Scientist: An arginine in a loop marks this site on a bacterial GNAT family protein, beside helices carrying further basic residues and some leucines. The binder is a minibinder of 86 residues.

The target sequence is: MNETWLTDVTLNTGMIYLRPLEWGDREALIEAASDGELWKLWFTSVPSAETIDAYIDKALRDKEKGEALAFVVGLQETGQIIGCSRFCHADSLNKRVEIGYTWYSKSYQRTAVNSQCKLLLLSHAFEQLGAIAVEFKTHHSNERSQTAIMRLGAKHDGILRQHQKLADGSYRDTYVYSILNREWPDVKARLALKTDLAS

The starting design is: NEKYRVLLNEYGMSDADFDEFMRLMNAFDAADSDPARQSGIIDQIIALLRRVFPDVSDEDYREFREDMMNAPPEERMKLVFNYFFD

Folding the sequences together gives this model.
Amino acid sequence: MNETWLTDVTLNTGMIYLRPLEWGDREALIEAASDGELWKLWFTSVPSAETIDAYIDKALRDKEKGEALAFVVGLQETGQIIGCSRFCHADSLNKRVEIGYTWYSKSYQRTAVNSQCKLLLLSHAFEQLGAIAVEFKTHHSNERSQTAIMRLGAKHDGILRQHQKLADGSYRDTYVYSILNREWPDVKARLALKTDLAS
Amino acid sequence: NEKYRVLLNEYGMSDADFDEFMRLMNAFDAADSDPARQSGIIDQIIALLRRVFPDVSDEDYREFREDMMNAPPEERMKLVFNYFFD
């Protein structure tokens, strides 16, 4: 077992930092999610005050197994936690990892935060972890996310039919996308340009 | 600006649409002391953006319009990238 592929790291821009999620973040995460009451969006992975303990517990158990590394996103200037993102479903043998569980306080949506976060995570995955591919997954009906993933430079790999059971007992399809390591230099150039112009 | 063209072309804006977009953005900036004229120009900008980004909601376009009317010139292109490239 290669437990060392996803090791703790702190990633920084001048505006934000990403650091490993901890139990001490519990209250800050509840506060960040309350900006926009994000847990009410049925297709998101955002915790609420009622689900936060299970959310953190699962994130840390998956980290202990070497399968995930959850980050909090914070502001450099104030230290305020404004969201999360995560390396998940890590496959150290095949050097593949997913970026998911991404959410930001409503006040920081439509800002440079997301592009900076993606630039940091993708740079780390391809340039430090040596990932061959980074994956993104989204609900079949989430057209905004599908479009955003493709505009990031990811390509559609396929559809996981009847992938997850929903609360009403029905099953959803999951669209799967990836960026390959050979594609990363071009994707990085465009993402860095976008990040610079948006900042 | 060629940096803007490269990025906007990547997201589906043709060279012709980019040239018109930049012309309208420059006209919007030039009309900074004339809110009535700016109001007409932003409607043209939004009509162009709707053709390129048809999946962006009416509410997002309404909020974008309001933000553009209140933003100083140096923030306006940042608003475009933040509303349409995220």
């Amino acid at each position: 077992m290669n437990e060392t592929w996803l090791t703790d790291v702190t990633l920084n821009t001048g505006m934000i930092y990403l650091r490993p999620l901890e139990w001490g973040d519990r209250e800050a995460l509840i506060e960040a999610a309350s900006d926009g009451e994000l847990w009410k969006l049925w297709f998101t992975s955002v915790p609420s005050a009622e689900t936060i303990d299970a959310y953190i517990d699962k994130a840390l158990r998956d980290k202990e197994k070497g399968e995930a590394l959850a980050f909090v996103v914070g502001l450099q200037e104030t230290g305020q936690i404004i969201g999360c993102s995560r390396f998940c479903h890590a496959d150290s043998l095949n050097k593949r990892v997913e970026i998911g569980y991404t959410w930001y306080s409503k006040s920081y949506q439509r800002t440079a935060v997301n592009s900076q976060c993606k630039l940091l995570l993708l740079s780390h995955a391809f340039e430090q972890l040596g990932a061959i591919a980074v994956e993104f997954k989204t609900h079949h009906s989430n057209e905004r996310s599908q479009t955003a993933i493709m505009r990031l430079g990811a390509k559609h790999d396929g559809i996981l039919r009847q992938h997850q059971k929903l609360a009403d007992g029905s099953y959803r399809d999951t669209y799967v996308y990836s960026i390959l390591n050979r594609e990363w230099p071009d994707v990085k150039a465009r993402l860095a340009l976008k990040t610079d112009l948006a900042s | 600006n060629e940096k803007y063209r490269v990025l906007l072309n990547e997201y589906g804006m043709s060279d012709a649409d980019f040239d018109e977009f930049m012309r309208l953005m420059n006209a919007f900036d030039a009309a900074d002391s004339d809110p009535a004229r700016q109001s007409g120009i932003i409607d043209q900008i939004i009509a162009l953006l709707r053709r390129v980004f048809p999946d962006v909601s009416d509410e997002d376009y309404r909020e974008f319009r309001e933000d553009m009317m209140n933003a100083p010139p140096e923030e306006r292109m940042k608003l475009v990238f933040n509303y349409f490239f995220d």

How do the two meet?

Colleague: Every structure and every effect on binding discussed here is predicted by computation, not measured. The loop arginine is the target's R110, which meets D60, E63, N82 and Y83 of the binder. The binder's helices 1 and 5 lie against the target stretch from R190 to S199. Each step is compared with the reference, meaning the best design so far, initially the starting one.

Scientist: What happens with E63→F/Y83→I, in the binder's helices 4 and 5?

Colleague: The modelled interaction gets weaker. In the reference, E63 forms a salt bridge with the target's R110 and Y83 rests against that same arginine. The variant cannot be placed reliably, so its contacts are unknown. Losing an acid and an aromatic ring around R110 is a plausible cost, but neither mutation can be blamed individually.

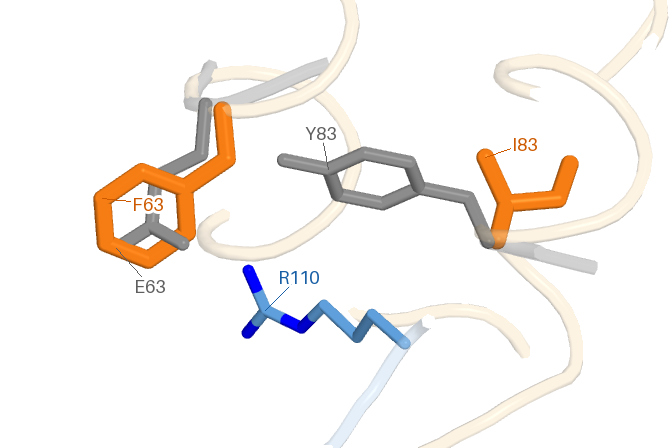
E63→F/Y83→I is overlaid on the earlier design's pose near target R110, with old side chains gray, new ones orange and target residues blue. Here and below, any dashes link polar atoms that lie close in one sampled model; some don't hold up in repeat predictions, and the text doesn't count them.

Scientist: And F81→L, in helix 5?

Colleague: That gives a far better predicted binder, which becomes the reference. F81 touches the target's L197, whereas L81 nestles against both L197 and A198. Elsewhere, binder Y11 gains contact with target R190, and binder F85 loses a backbone hydrogen bond to target K194. The smaller, branched leucine probably fits this nonpolar patch better than a broad ring does.

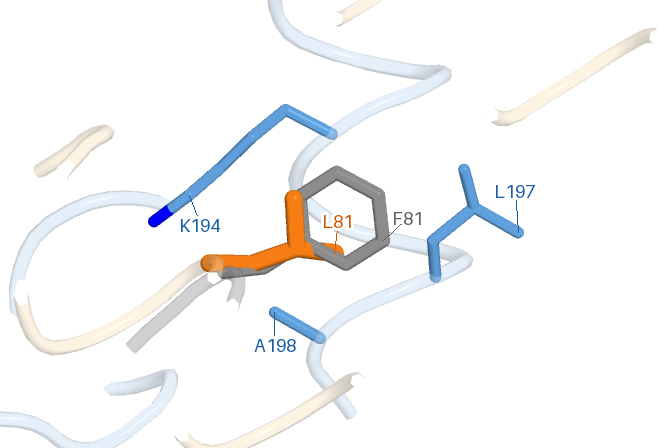
F81→L is shown with target K194, L197 and A198.

Scientist: With L81 carried forward, what does E10→S do in helix 1?

Colleague: It is computed to be favorable, so S10 joins L81 in the reference. A salt bridge to the target's R190 gives way to a hydrogen bond from the binder's backbone. Binder L7 gains target L193, and binder F85 and D86 reach target R151, while F53 leaves R151 and D86 loses its hydrogen bond to target N114. The shorter side chain may let the binder settle differently, outweighing the lost charge pair.

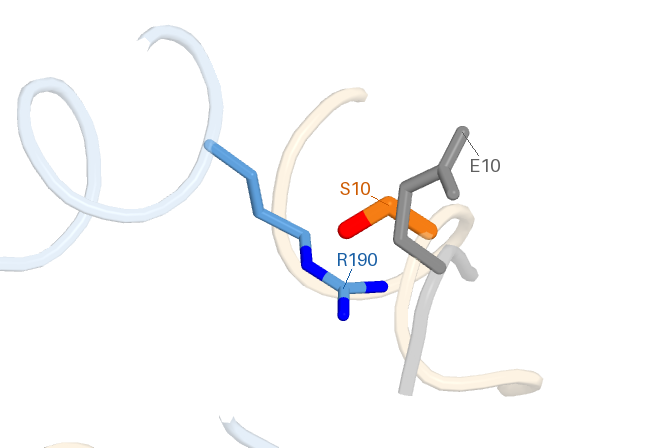
E10→S is shown beside target R190.

Scientist: What about L81→D, in helix 5?

Colleague: The modelled interaction gets much weaker, and L81 stays. Leucine covers the target's L197 and A198, while the aspartate variant has no dependable bound arrangement. The likely reason is that a carboxylate would have to shed water against a nonpolar surface that offers little in return.

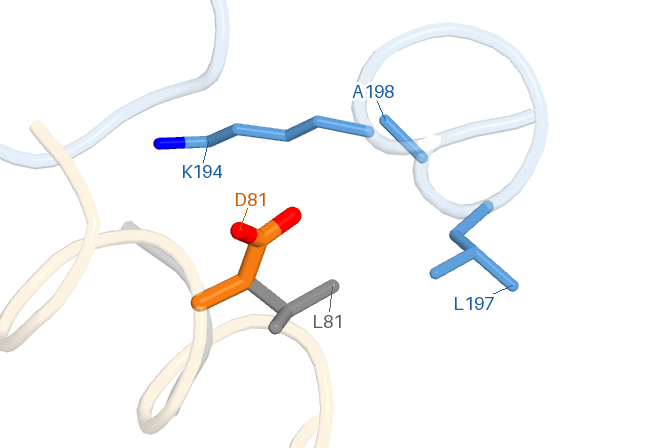
L81→D appears with target K194, L197 and A198.

Scientist: How does F85→I fare, in the binder's terminal loop?

Colleague: Predicted binding is about the same, so the reference keeps F85. The ring lies against the target's R151, whereas isoleucine leans on K194. Binder D86 loses its backbone hydrogen bond to R151, but binder Y11 and F53 make new contacts with that arginine. These and other shifts seem to cancel.

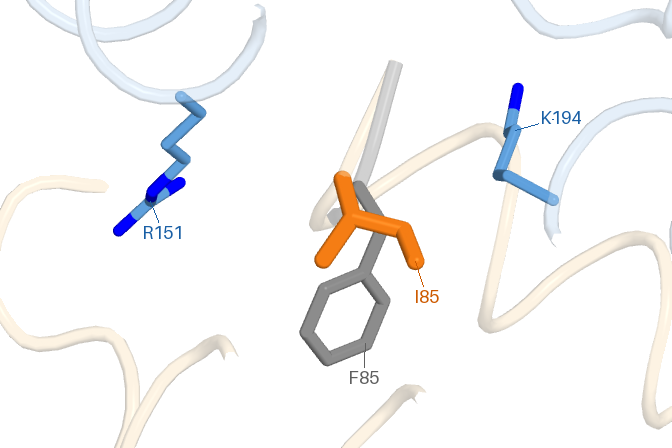
F85→I is drawn with target R151 and K194.

Scientist: What comes of E63→Q/N82→S, in helices 4 and 5?

Colleague: The pair is computed to be strongly unfavorable. In the current reference, E63 forms salt bridges with the target's K106 and R110, and N82 touches R110 and T111 while hydrogen bonding to K194. Q63 has no lasting partner, and S82 retains only R110. Binder K78 also loses contacts with target A198 and S199. Removing the charge and shortening residue 82 could both matter, and this step cannot separate them.

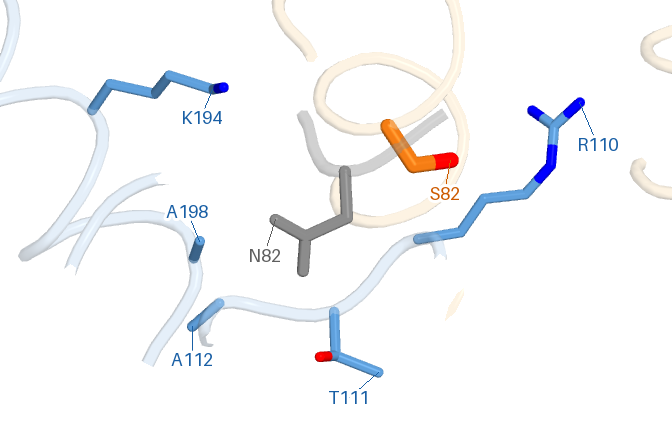
N82→S is shown among target R110, T111, A112, K194 and A198.

Scientist: And L7→W, in helix 1?

Colleague: It makes a far poorer predicted binder. Leucine sits against the target's R190, L193 and K194, and tryptophan keeps those while adding L197. Despite some gains elsewhere, the binder loses the links from S10 to target R190, D55 to target T147 and E63 to target K106. The bulky ring may shift the whole binder, so touching more of the target need not mean fitting it better.

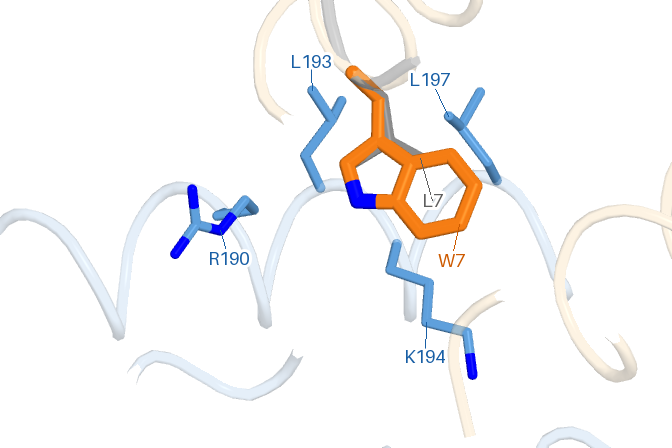
L7→W is shown against target R190, L193, K194 and L197.

Scientist: What does Y83→Q/D86→K do, in helix 5 and the terminal loop?

Colleague: The modelled interaction weakens. Q83 stays against the target's R110, as tyrosine does, and adds a hydrogen bond to it. D86 touches target N114, bonds through its backbone to R151 and forms a salt bridge with K194. K86 gives all that up and puts a positive charge near target R144. The charge reversal is the natural suspect on so basic a surface, although no variant isolates it.

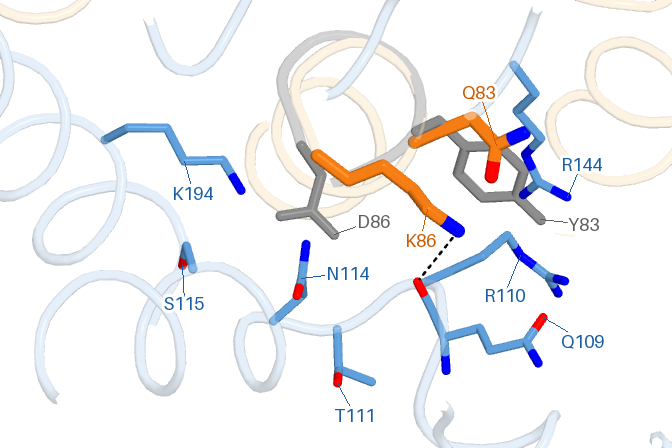
Y83→Q/D86→K appears with target residues including R110, N114, R144 and K194.

Scientist: How about Y11→E, in helix 1?

Colleague: This mutation is computed to be unfavorable. Tyrosine lies against the target's R151 and R190, and glutamate forms salt bridges with both, though it stays closely packed only with R151. Binder D55 also loses its hydrogen bond to target T147. An aromatic face along the arginines may be worth more here than charge pairs that must compete with water.

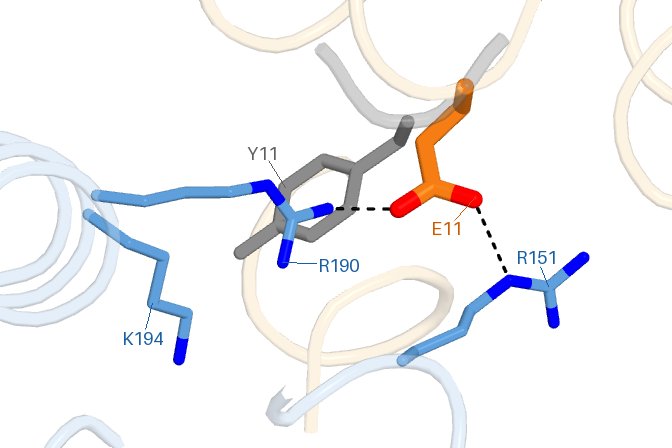
Y11→E is drawn with target R151, R190 and K194.

Scientist: What is the effect of N82→T, in helix 5?

Colleague: Predicted binding becomes much weaker. Threonine still touches the target's R110 and T111 and adds a hydrogen bond to the R110 backbone, but the bond to K194 is gone. Asparagine's amide seems to have the reach and geometry to connect the target's loop with its helix, which the branched threonine lacks.

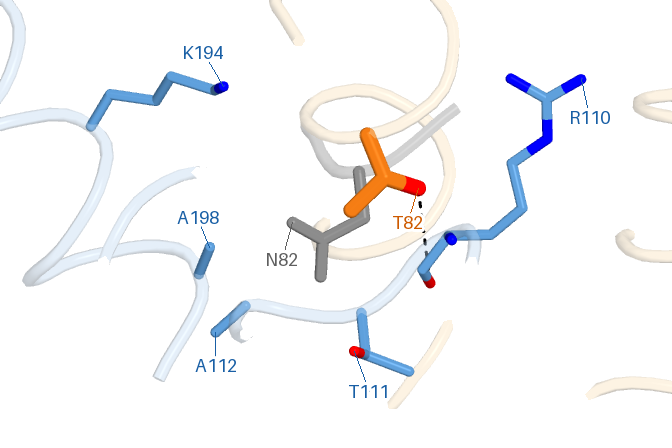
N82→T is shown with target R110, T111, A112, K194 and A198.

Scientist: And N82→Y at the same position?

Colleague: The result is a far poorer predicted binder, so N82 stays. Tyrosine also keeps the target's R110 and T111 without hydrogen bonding to K194. Serine, threonine and tyrosine differ widely in size, yet all lose that bond. This suggests a specific polar fit, with the caveat that serine comes alongside another mutation.

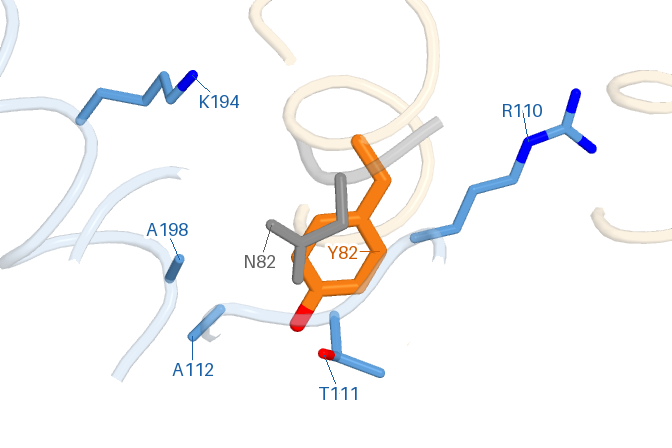
N82→Y appears among target R110, T111, A112, K194 and A198.

Scientist: What happens with V6→Y, in helix 1?

Colleague: The modelled interaction is essentially unchanged, and the reference stands. Valine only grazes the target's L193, while tyrosine rests against it. However, binder L7 loses L193, K3 loses target L197 and S10 loses its backbone bond to target R190. The ring appears to redistribute contact more than add to it.

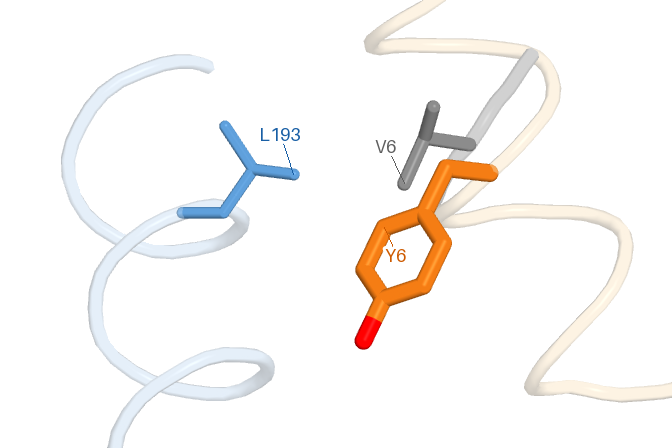
V6→Y is shown beside target L193.

Scientist: And F85→Q, in the terminal loop?

Colleague: That step is computed to be unfavorable. Glutamine leaves the target's R151 to touch and hydrogen bond with K194. Although some contacts form elsewhere, helix 1 loosens: L7 loses target L193, and S10 and Y11 lose contacts with target R190. Since isoleucine also moves to K194 without a penalty, the inference is that nonpolar character matters more here than the particular partner.

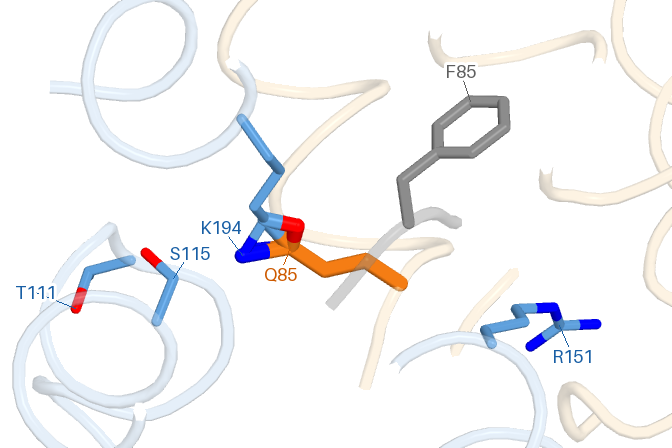
F85→Q is drawn with target T111, S115, R151 and K194.

Scientist: What does V6→M do in helix 1?

Colleague: Predicted binding holds about level, and V6 is retained. Valine's glancing touch on the target's L193 gives way to no persistent contact, and nothing else shifts. Together with the tyrosine result, this suggests a tolerant position at the rim.

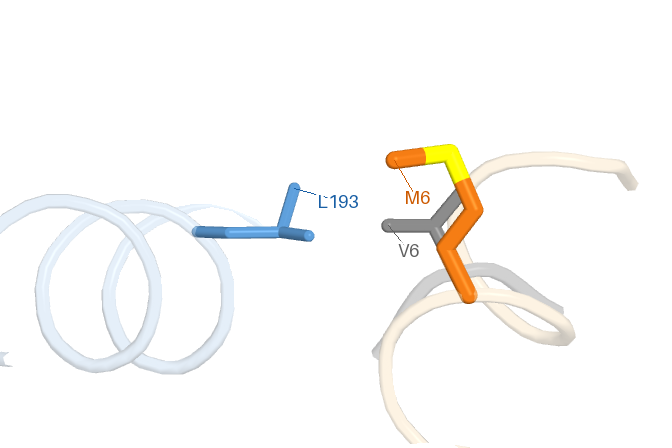
V6→M appears near target L193.

Scientist: How does F53→L/E59→D fare, in a binder loop and helix 4?

Colleague: The modelled interaction gets stronger, and both mutations enter the reference. Neither position holds a consistent contact with the target, either in the previous reference or in this variant. The contacts therefore do not explain the gain, and neither mutation can take the credit alone.

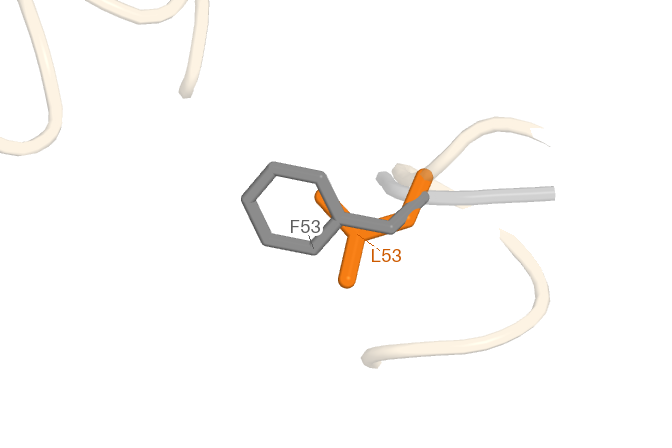
F53→L is shown with no target residue near enough to be drawn.

Scientist: What about L81→Y, in helix 5?

Colleague: It is computed to be strongly unfavorable. Leucine fits against the target's L197 and A198, whereas the tyrosine variant has no trustworthy placement. With phenylalanine and aspartate also well behind leucine, this spot seems to suit a moderately sized aliphatic group over either a ring or a charge.

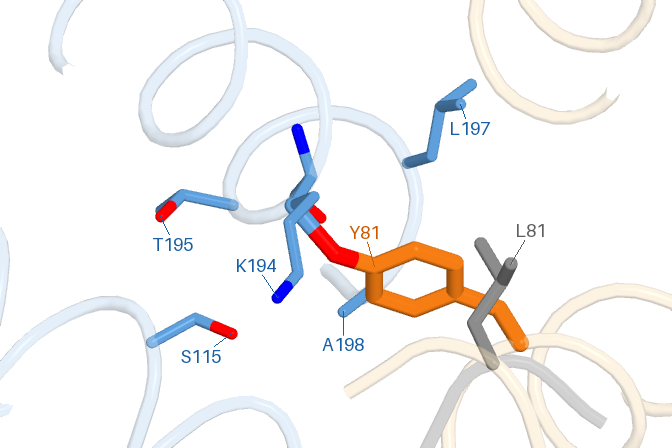
L81→Y is shown with target S115, K194, T195, L197 and A198.

Scientist: Which design ranks highest overall?

Colleague: The one carrying E10→S/F53→L/E59→D/F81→L, a far better predicted binder than the start, with a confidently modelled interface.

Its sequence is: NEKYRVLLNSYGMSDADFDEFMRLMNAFDAADSDPARQSGIIDQIIALLRRVLPDVSDDDYREFREDMMNAPPEERMKLVLNYFFD

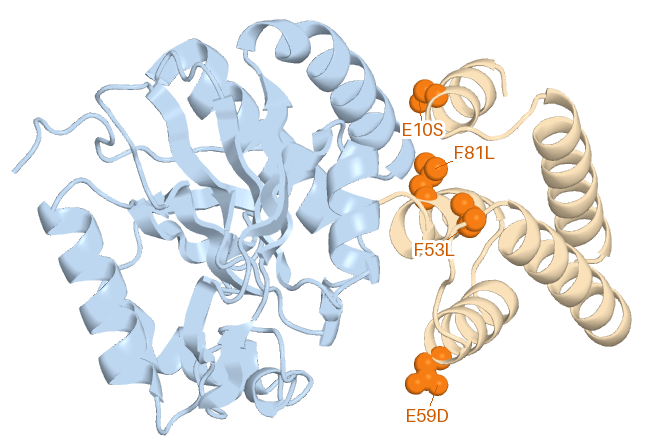
The whole final complex is shown with the target pale blue, the binder pale orange and the side chains that differ from the start as orange spheres.

Scientist: So what does this target want from a binder?

Colleague: The predictions favor leucines at binder positions 7 and 81 against the target's L193, L197 and A198 patch, flanked by binder K3, Y4 and K78. They favor asparagine at 82, linking target R110 and T111 to K194. Around target R151 and R190, they prefer tyrosine at 11, a small serine at 10 and a nonpolar residue at 85. The best model also keeps binder D60, E63 and Y83 around target R110, and D86 paired with target K194, although the evidence for 63, 83 and 86 comes from paired mutations and D60 is never varied. L53 and D59 are favored together for unclear reasons, and position 6 is permissive.

The predictions argue against tryptophan at 7, rings or an acid at 81, replacing N82, glutamine at 85 and probably a positive charge at 86. They also caution against adding acids simply because the site is basic: glutamate at 10 or 11 makes salt bridges, yet gives weaker predicted binding than serine or tyrosine, respectively.